# Single-residue edits to an antibody Fv modelled against a Pop8-like protein

The antibody covered a surface of β-strands and adjoining loops on the Ribonucleases P/MRP subunit Pop8-like domain-containing protein from Ceratobasidiaceae. This surface combined aromatic and aliphatic side chains with several acidic ones. All structures were computed, and the effect of each edit was inferred from a prediction of the interface rather than measured.

Target sequence: MSKAKSRTLESPYHYIFLEVSPPTEHLSLRYAIQKALQQTFGITRAGIAVDILSEEGDSVVIRVVSEDAKYVVSALPTWSNPTMRVLKETPFLPSGDIIDE

Starting Fv: VH: QVQLVQSGGEVKKPGASVKVSCKASGYTSTYKYISWVRQAPGQGLEWMGWINLENGKTNYEQKFQGRVTMTTDTSTGTAYMELRSLTSDDTAVYYCARLRVFIIKSTMIMFMDVWGQGTTVTVSS VL: DIQLTQSPDSLAVSLGERATINCKSSQSLFNRYNQSSDLAWYQQKPGQPPKLLIYWVDLRASGVPDRFSGSGSGTDFTLTISSLQAEDVAVYYCQQSRQQRLTFGGGTKVDIK

Modelled complex:
């Protein structure tokens, strides 16, 4: 049996860092994300849950279930208003008990 | 494409103040942060502080606390940095830069992806 | 406060050869709970403002050639130019932003041998 790790390889979530141009308010951004998924993968994947964790101008962090990350990363760059560029995807990010730096 | 345009160079006497302006050209006002950085002749980069353009919140480097004031004019979309009680050690090129910020909880990830052309401030008697 | 120490202060490299620039932090920039480090690299050519090259340790900014790469973790970080070009003659700075404060390294001047 392989050695168990305490690291995020078992994480239920992936975190995706986006550049959104132009900067887009929360509800419009949520709509754009759903539409990008729908146009790329059809109505089934339009229901993927996407949490917008923060927005600072055009800099956005979202969270998705790990198995859905590949669909989100593939779909978002296909949308054009706003453009959504994936800067980084990682399973390694804060839970509710993250110590502030 | 976004460009940051700064006010022109200035010559000041010791004890005076200088106020440098920084305005985004072709950029929307939804950018939230501007950082100020200076560079004395032949020296490296020195961070002075940042300002949140939406709420006016500032964070100054300790060295400048009490001498620097960073403000924004929402009517023109212009950021300002004022440095008071100038000495010859303040002779430098002053840059503004768009500070891109990712926030998760209280952790901030910050870097400067768009820079102004620089404003030369010379302090001489 | 976190201090960044760059080495070497200056570096001469033949065209087409590898250039390696080091940046060492006085404190770890790694947060186990965030699993992230915030280190950026800037290029400054004479008479010009700095330009962002690398952010988040290893991500190239838009338009930055593939020959630039970043690596490292914890306290030790590296900028590598895999095949130096004439246009790469510049001073390179590392930068961190832990605790909402920004700190630059002292810079590394890269010249052609």
């Amino acid at each position: 049996m392989s050695k168990a790790k305490s690291r995020t390889l078992e994480s239920p979530y992936h975190y995706i860092f986006l550049e959104v141009s132009p900067p887009t308010e929360h509800l419009s951004l949520r709509y754009a994300i759903q539409k990008a998924l729908q146009q790329t993968f059809g109505i089934t994947r339009a229901g993927i849950a996407v949490d917008i964790l923060s927005e600072e101008g055009d800099s956005v962090v979202i969270r998705v279930v790990s198995e859905d990350a590949k669909y989100v990363v593939s779909a978002l760059p296909t949308w054009s208003n706003p453009t959504m560029r994936v800067l980084k995807e990682t399973p390694f990010l804060p839970s509710g008990d993250i110590i502030d730096e | 494409q976004v460009q940051l345009v700064q006010s022109g160079g200035e010559v000041k006497k010791p004890g005076a103040s200088v106020k440098v302006s920084c305005k985004a050209s072709g950029y929307t006002s939804t950018y939230k942060y501007i950082s100020w950085v200076r560079q004395a002749p032949g020296q490296g980069l020195e961070w002075m502080g940042w300002i949140n353009l939406e709420n006016g919140k500032t964070n100054y480097e300790q060295k400048f606390q009490g001498r620097v004031t960073m403000t924004t004019d929402t009517s023109t979309g212009t950021a300002y940095m004022e440095l008071r009680s100038l000495t010859s050690d303040d002779t430098a090129v002053y840059y503004c830069a768009r500070l891109r910020v990712f926030i998760i909880k209280s952790t901030m990830i910050m870097f400067m992806d768009v820079w102004g052309q620089g404003t030369t401030v010379t302090v001489s008697s | 406060d976190i201090q960044l120490t760059q080495s070497p202060d200056s570096l001469a490299v033949s065209l087409g050869e590898r250039a390696t620039i080091n940046c060492k932090s006085s404190q770890s920039l790694f947060n186990r709970y965030n699993q992230s480090s915030d280190l950026a690299w800037y290029q400054q050519k004479p008479g010009q403002p700095p330009k962002l090259l690398i952010y988040w340790v290893d991500l190239r900014a838009s338009g930055v050639p593939d020959r630039f790469s970043g690596s490292g973790s914890g306290t030790d970080f590296t900028l590598t130019i895999s095949s130096l070009q004439a246009e790469d003659v510049a001073v390179y700075y590392c930068q961190q932003s832990r605790q909402q404060r920004l700190t630059f390294g002292g810079g590394t001047k890269v010249d052609i041998k």

Residues were numbered sequentially along each chain, without an antibody numbering scheme. In the starting model, heavy-chain Phe102 in CDR-H3 lay against target Phe17, Ser59, Val60, Val61 and Leu87. Heavy-chain Lys32, Arg98 and Arg100 formed salt bridges with target carboxylates, while light-chain Trp56 rested on target Phe17 and Lys88. Each variant carried one edit and was compared with the incumbent, the best design up to that point.

## Heavy-chain Arg100Tyr

The Arg100Tyr variant was predicted to bind the target far less tightly than the starting design, which remained the incumbent. The CDR-H3 arginine had formed salt bridges with target Glu19 and Asp58 and a hydrogen bond with target Ser59. The variant could not be placed reliably, so its contacts were unknown. A neutral ring cannot balance two carboxylates, making the lost charge a likely cause.

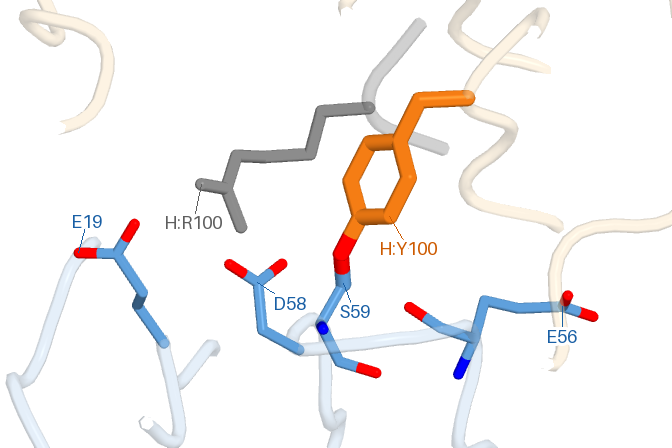
Heavy-chain Arg100Tyr, with the old side chain in gray, the new one in orange, and target Glu19, Glu56, Asp58 and Ser59 in blue. Throughout, dashed lines are the polar contacts of just the one model drawn; the text counts only contacts that most of the models share.

## Heavy-chain Tyr31Asn

When Tyr31Asn was modelled, the complex was stabilized, and the edit was carried forward. Neither residue at this CDR-H1 position made a persistent contact with the target. The pose shifted, however: light-chain Tyr33 gained packing against target Tyr15 and a backbone hydrogen bond with target Thr90, and light-chain Gln35 also met Thr90. The benefit therefore appeared indirect, perhaps because the smaller side chain let the Fv settle differently.

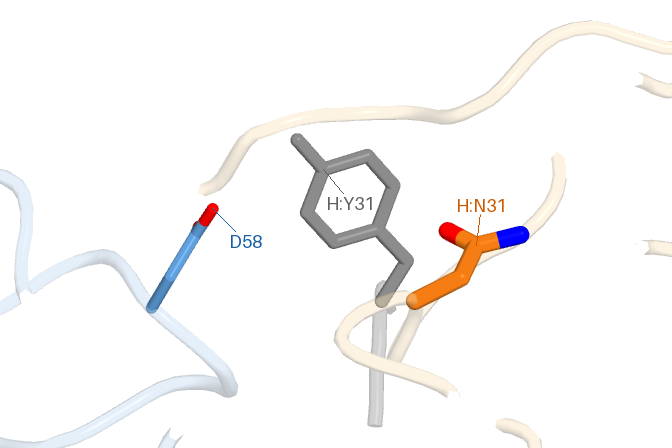
Heavy-chain Tyr31Asn, shown with target Asp58.

## Light-chain Gln27Ile

Gln27Ile was predicted to impair binding severely and was discarded. The CDR-L1 glutamine had no stable target contact, and the variant yielded no dependable binding geometry. The contacts did not explain the loss, although a β-branched hydrophobic residue might have altered the shape of the loop.

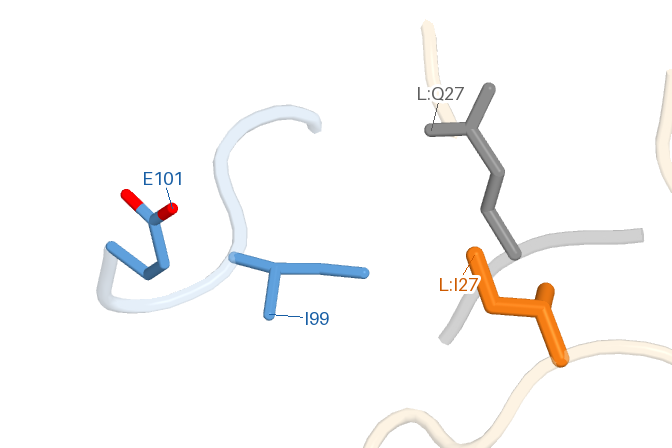
Light-chain Gln27Ile, shown with target Ile99 and Glu101.

## Light-chain Phe30Thr

Phe30Thr made the Fv a much poorer binder in the prediction, and the incumbent stood. This CDR-L1 phenylalanine also lacked a consistent target contact, and the placement of the variant was uncertain. No lost interaction accounted for the result. Aromatic residues often brace antibody loops from within, and this ring may have done so.

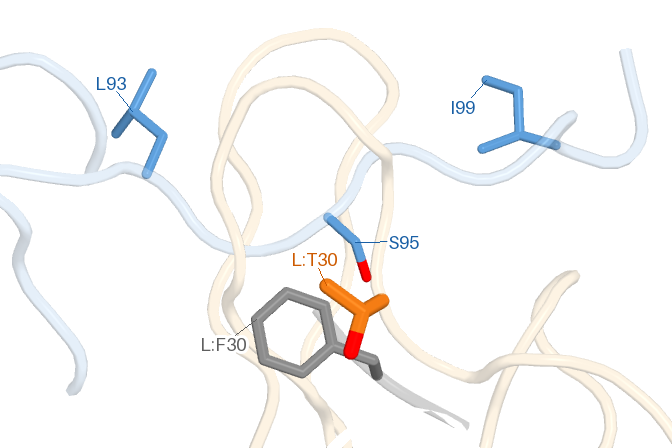
Light-chain Phe30Thr, shown with target Leu93, Ser95 and Ile99.

## Heavy-chain Lys32Phe

The Lys32Phe variant was computed to bind far more weakly than the incumbent and was not retained. The CDR-H1 lysine had formed a salt bridge with target Glu56, lain against Glu56 and Gly57, and hydrogen-bonded to the backbone of target Glu55. No trustworthy pose emerged for the variant. Phenylalanine offers neither a charge nor a side-chain hydrogen-bond donor, which probably made it a poor partner for this acidic stretch.

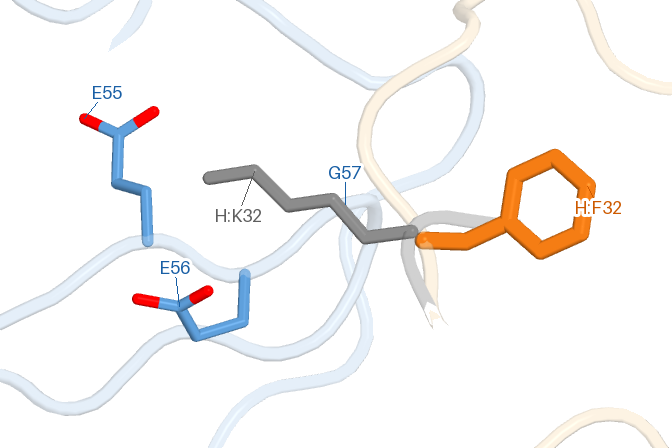
Heavy-chain Lys32Phe, with the variant laid onto the earlier design's pose, shown with target Glu55, Glu56 and Gly57.

## Light-chain Asn34Ile

Modelling Asn34Ile gave a more stable complex, and this variant became the incumbent. Like the asparagine before it, the CDR-L1 isoleucine contacted target Phe17, and it added a backbone hydrogen bond with target Lys88. Elsewhere, light-chain Arg32 gained contact with target Pro94, while heavy-chain Lys32 lost its bond to the target Glu55 backbone. A nonpolar side chain plausibly suited the phenyl ring better than an amide did, and may have helped position the main chain for the new bond.

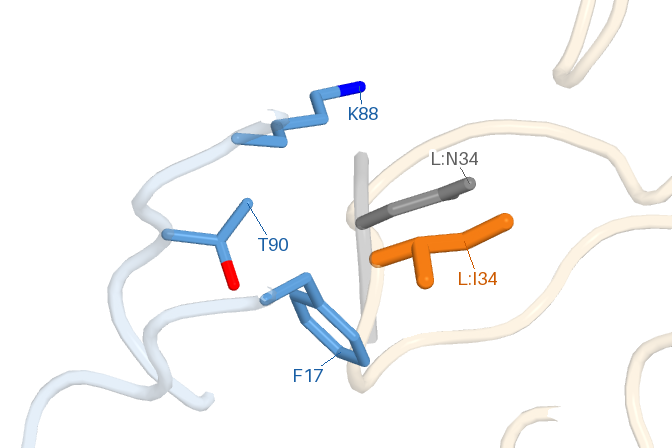
Light-chain Asn34Ile, shown with target Phe17, Lys88 and Thr90.

## Heavy-chain Arg100Lys

Arg100Lys was predicted to improve binding and was kept. Lysine preserved the salt bridges with target Glu19 and Asp58 but gave up the hydrogen bond with target Ser59. Heavy-chain Asp113 also came close to target Glu19, a pairing of like charges. Neither change offered an obvious reason for the gain. Together with the tyrosine variant, the result suggested that positive charge mattered more here than arginine's extra hydrogen bonding, and that the smaller ammonium group may have fitted the site more easily.

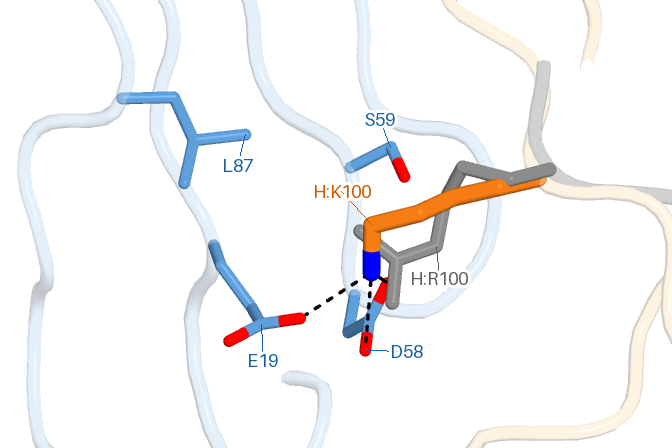
Heavy-chain Arg100Lys, shown with target Glu19, Asp58, Ser59 and Leu87.

## Light-chain Arg32Glu

Arg32Glu left predicted binding essentially unchanged and was not adopted. The CDR-L1 arginine had rested against target Phe92, and glutamate touched both Phe92 and Pro94. Light-chain Gln35 gained a hydrogen bond to the target Leu93 backbone, and heavy-chain Lys32 recovered its bond to the target Glu55 backbone. Tolerance of a charge reversal implied that charge mattered little at this position, and the added contacts brought no clear net benefit.

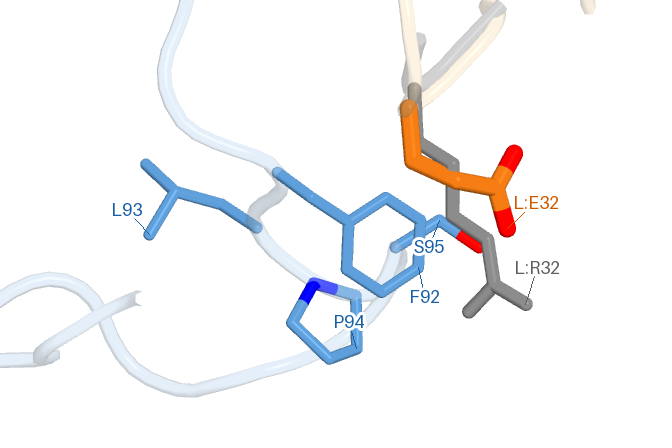
Light-chain Arg32Glu, shown with target Phe92, Leu93, Pro94 and Ser95.

## Heavy-chain Arg98Tyr

The Arg98Tyr variant had a much lower predicted affinity than the incumbent and was rejected. Arginine at this CDR-H3 position had formed a salt bridge with target Asp58, whereas tyrosine found no lasting partner. Heavy-chain Lys32, Phe102 and Ile104 also lost packing against target Glu56, Val60 and Leu53, respectively. New light-chain contacts, including a salt bridge from light-chain Asp58 to target Lys88, did not compensate. The arginine's ion pair probably helped seat the heavy-chain loops as a group.

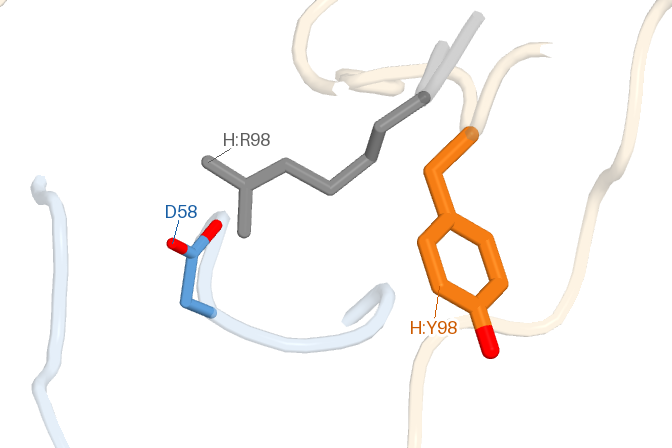
Heavy-chain Arg98Tyr, shown with target Asp58.

## Heavy-chain Lys105Glu

When Lys105Glu was modelled, the stability of the complex was largely unaffected, so the incumbent was retained. Neither side chain at this CDR-H3 position engaged the target consistently, which may explain why either charge was accepted. Neighbouring heavy-chain Ile104 lost contact with target Leu53 and gained it with target Phe17 and Val61.

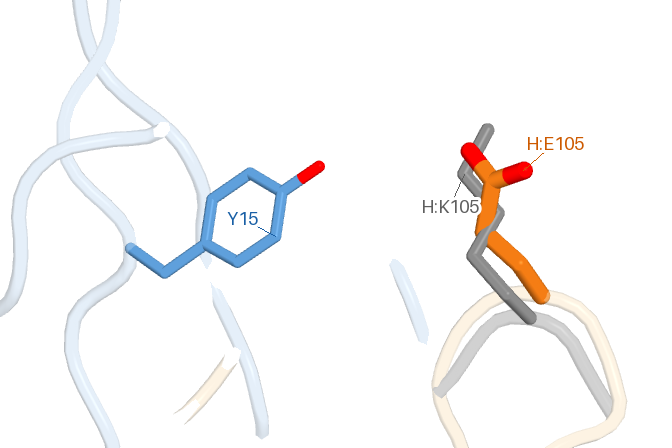
Heavy-chain Lys105Glu, shown with target Tyr15.

## Heavy-chain Lys100Ser

Lys100Ser was computed to weaken binding greatly and was discarded. The salt bridges with target Glu19 and Asp58 disappeared, and serine only grazed target Ser59. Heavy-chain Ile104 lost contact with target Leu53, although heavy-chain Lys32 regained its bond to the target Glu55 backbone. A small neutral residue had now fared badly here, as had a large one, supporting the inference that the site required a cation long enough to reach both carboxylates.

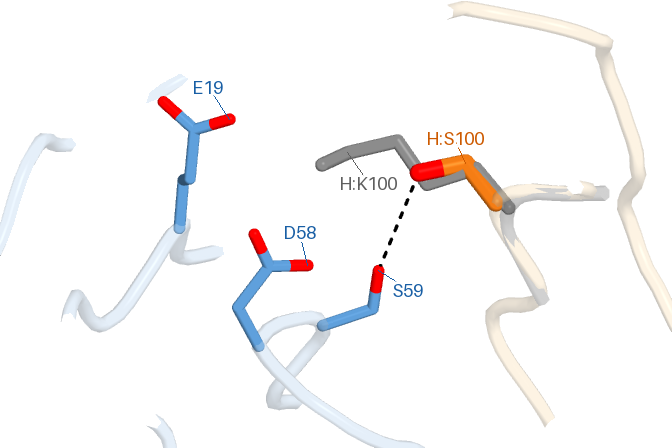
Heavy-chain Lys100Ser, shown with target Glu19, Asp58 and Ser59.

## Light-chain Tyr33Phe

Tyr33Phe made no appreciable difference to modelled binding, and tyrosine was kept. Both CDR-L1 residues lay against target Tyr15 and Phe92 and made a backbone hydrogen bond with target Thr90. The bond from heavy-chain Lys32 to the target Glu55 backbone also reappeared. The hydroxyl seemed dispensable, consistent with contacts made through the ring and main chain.

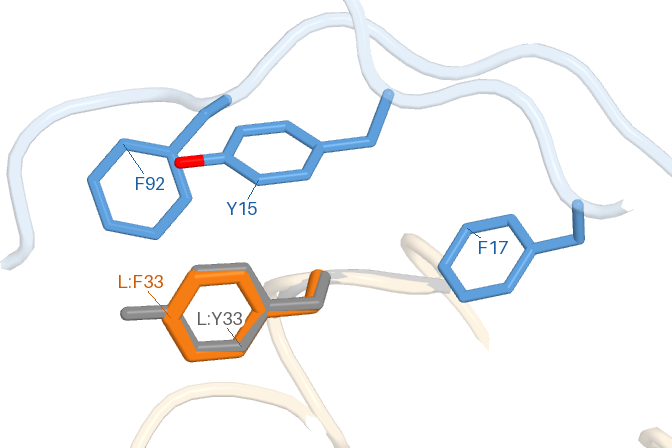
Light-chain Tyr33Phe, shown with target Tyr15, Phe17 and Phe92.

## Heavy-chain Val101Lys

The Val101Lys variant was predicted to bind less tightly than the incumbent and was dropped. Valine and lysine each made only glancing contact with target Glu56 and Ser59 from this CDR-H3 position. Despite the nearby carboxylate, lysine formed no salt bridge, so proximity to an acidic residue was not enough to make the added charge useful. The contacts left the decline itself unexplained.

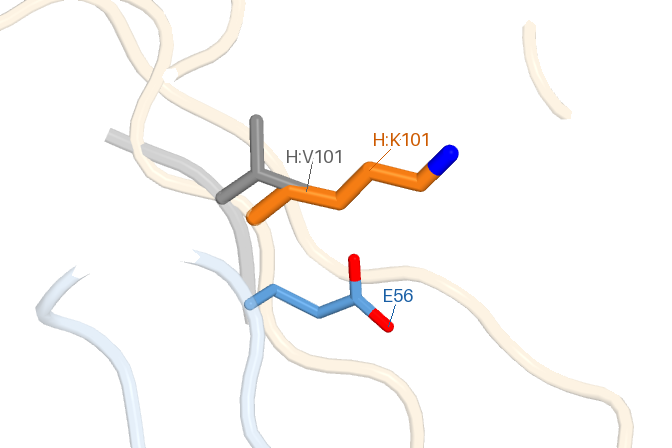
Heavy-chain Val101Lys, shown with target Glu56.

## Heavy-chain Val101Ala

With Val101Ala, the modelled complex was destabilized, and valine again stayed. Alanine kept the same marginal contact with target Glu56 and Ser59. Because both a longer and a shorter residue fared worse without changing the contacts, the β-branched valine may have served to shape CDR-H3 between heavy-chain Lys100 and Phe102.

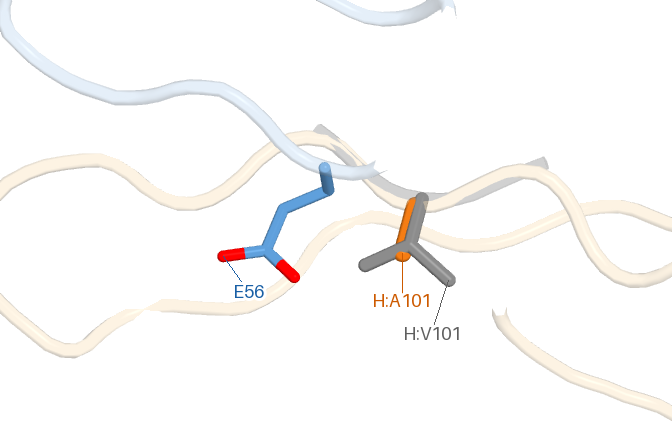
Heavy-chain Val101Ala, shown with target Glu56.

## Heavy-chain Thr30Ala

Thr30Ala was predicted to have little effect on binding and was not carried forward. Threonine and alanine both sat against target Pro23 from CDR-H1. A methyl side chain apparently sufficed for this nonpolar contact, with no evident need for the hydroxyl.

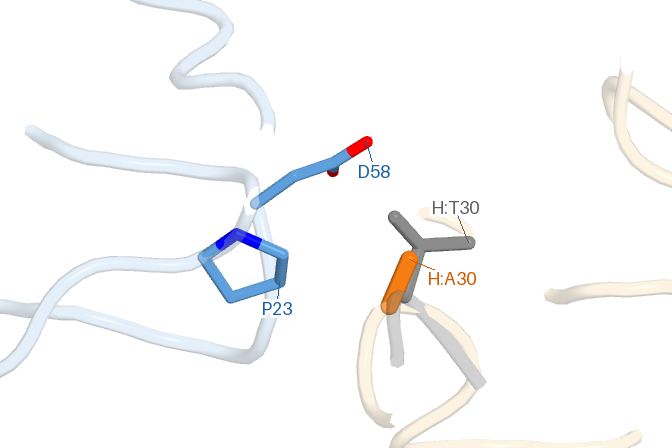
Heavy-chain Thr30Ala, shown with target Pro23 and Asp58.

## Heavy-chain Ile104Met

Ile104Met made the Fv bind worse in the model, and the incumbent stood. The CDR-H3 isoleucine had contacted target Tyr15 and Leu53, whereas methionine lay against target Phe17 and Val61. Isoleucine had reached those same residues without penalty in the heavy-chain Lys105Glu variant, so the new partners alone did not explain the loss. Methionine's greater flexibility, or its loss of the Tyr15 contact, may have contributed.

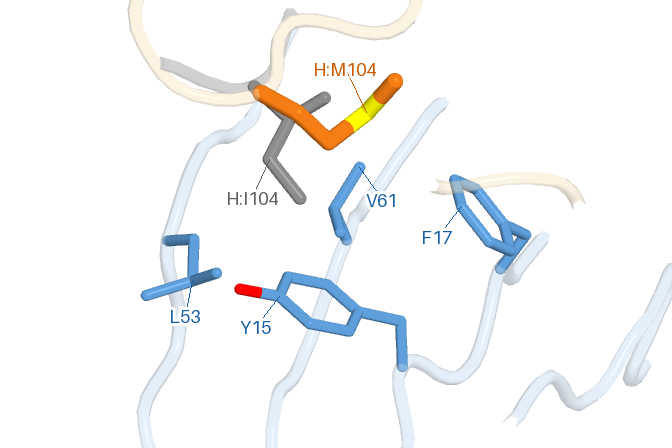
Heavy-chain Ile104Met, shown with target Tyr15, Phe17, Leu53 and Val61.

## Heavy-chain Tyr31Asn and Arg100Lys with light-chain Asn34Ile

The best design combined these three edits. It was predicted to bind far better than the starting Fv, and its interface was modelled with confidence.

Final Fv: VH: QVQLVQSGGEVKKPGASVKVSCKASGYTSTNKYISWVRQAPGQGLEWMGWINLENGKTNYEQKFQGRVTMTTDTSTGTAYMELRSLTSDDTAVYYCARLKVFIIKSTMIMFMDVWGQGTTVTVSS VL: DIQLTQSPDSLAVSLGERATINCKSSQSLFNRYIQSSDLAWYQQKPGQPPKLLIYWVDLRASGVPDRFSGSGSGTDFTLTISSLQAEDVAVYYCQQSRQQRLTFGGGTKVDIK

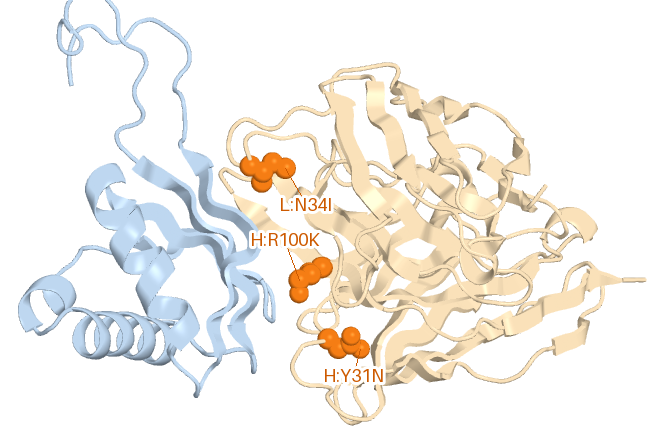
The whole final complex, with the target in pale blue, the binder in pale orange, and the side chains that differ from the start as orange spheres.

The predictions favored long, positively charged side chains facing the target's acidic residues: heavy-chain Lys32 at target Glu56, heavy-chain Arg98 at target Asp58, and heavy-chain position 100 at target Glu19 and Asp58, where lysine outperformed arginine. Every neutral replacement tried at these positions caused a large predicted loss.

On the hydrophobic part of the surface, the predictions favored isoleucine at light-chain position 34, against target Phe17, and at heavy-chain position 104, against target Tyr15 and Leu53. Either tyrosine or phenylalanine served at light-chain position 33. Heavy-chain Phe102 and light-chain Trp56 supplied further aromatic packing, and heavy-chain Tyr33 and the Ile103 backbone hydrogen-bonded to target Glu56 and Ser54, respectively, although none of these four was edited.

Positions with little direct contact also mattered. The models preferred asparagine to tyrosine at heavy-chain position 31, and favored keeping heavy-chain Val101 and light-chain Gln27 and Phe30, possibly for loop shape. Heavy-chain positions 30 and 105 and light-chain position 32 tolerated the edits tried. Overall, the predictions argued against removing the cations paired with target Glu19, Glu56 and Asp58, adding charge merely because an acidic residue lay nearby, or treating a loop residue as expendable because it did not touch the target.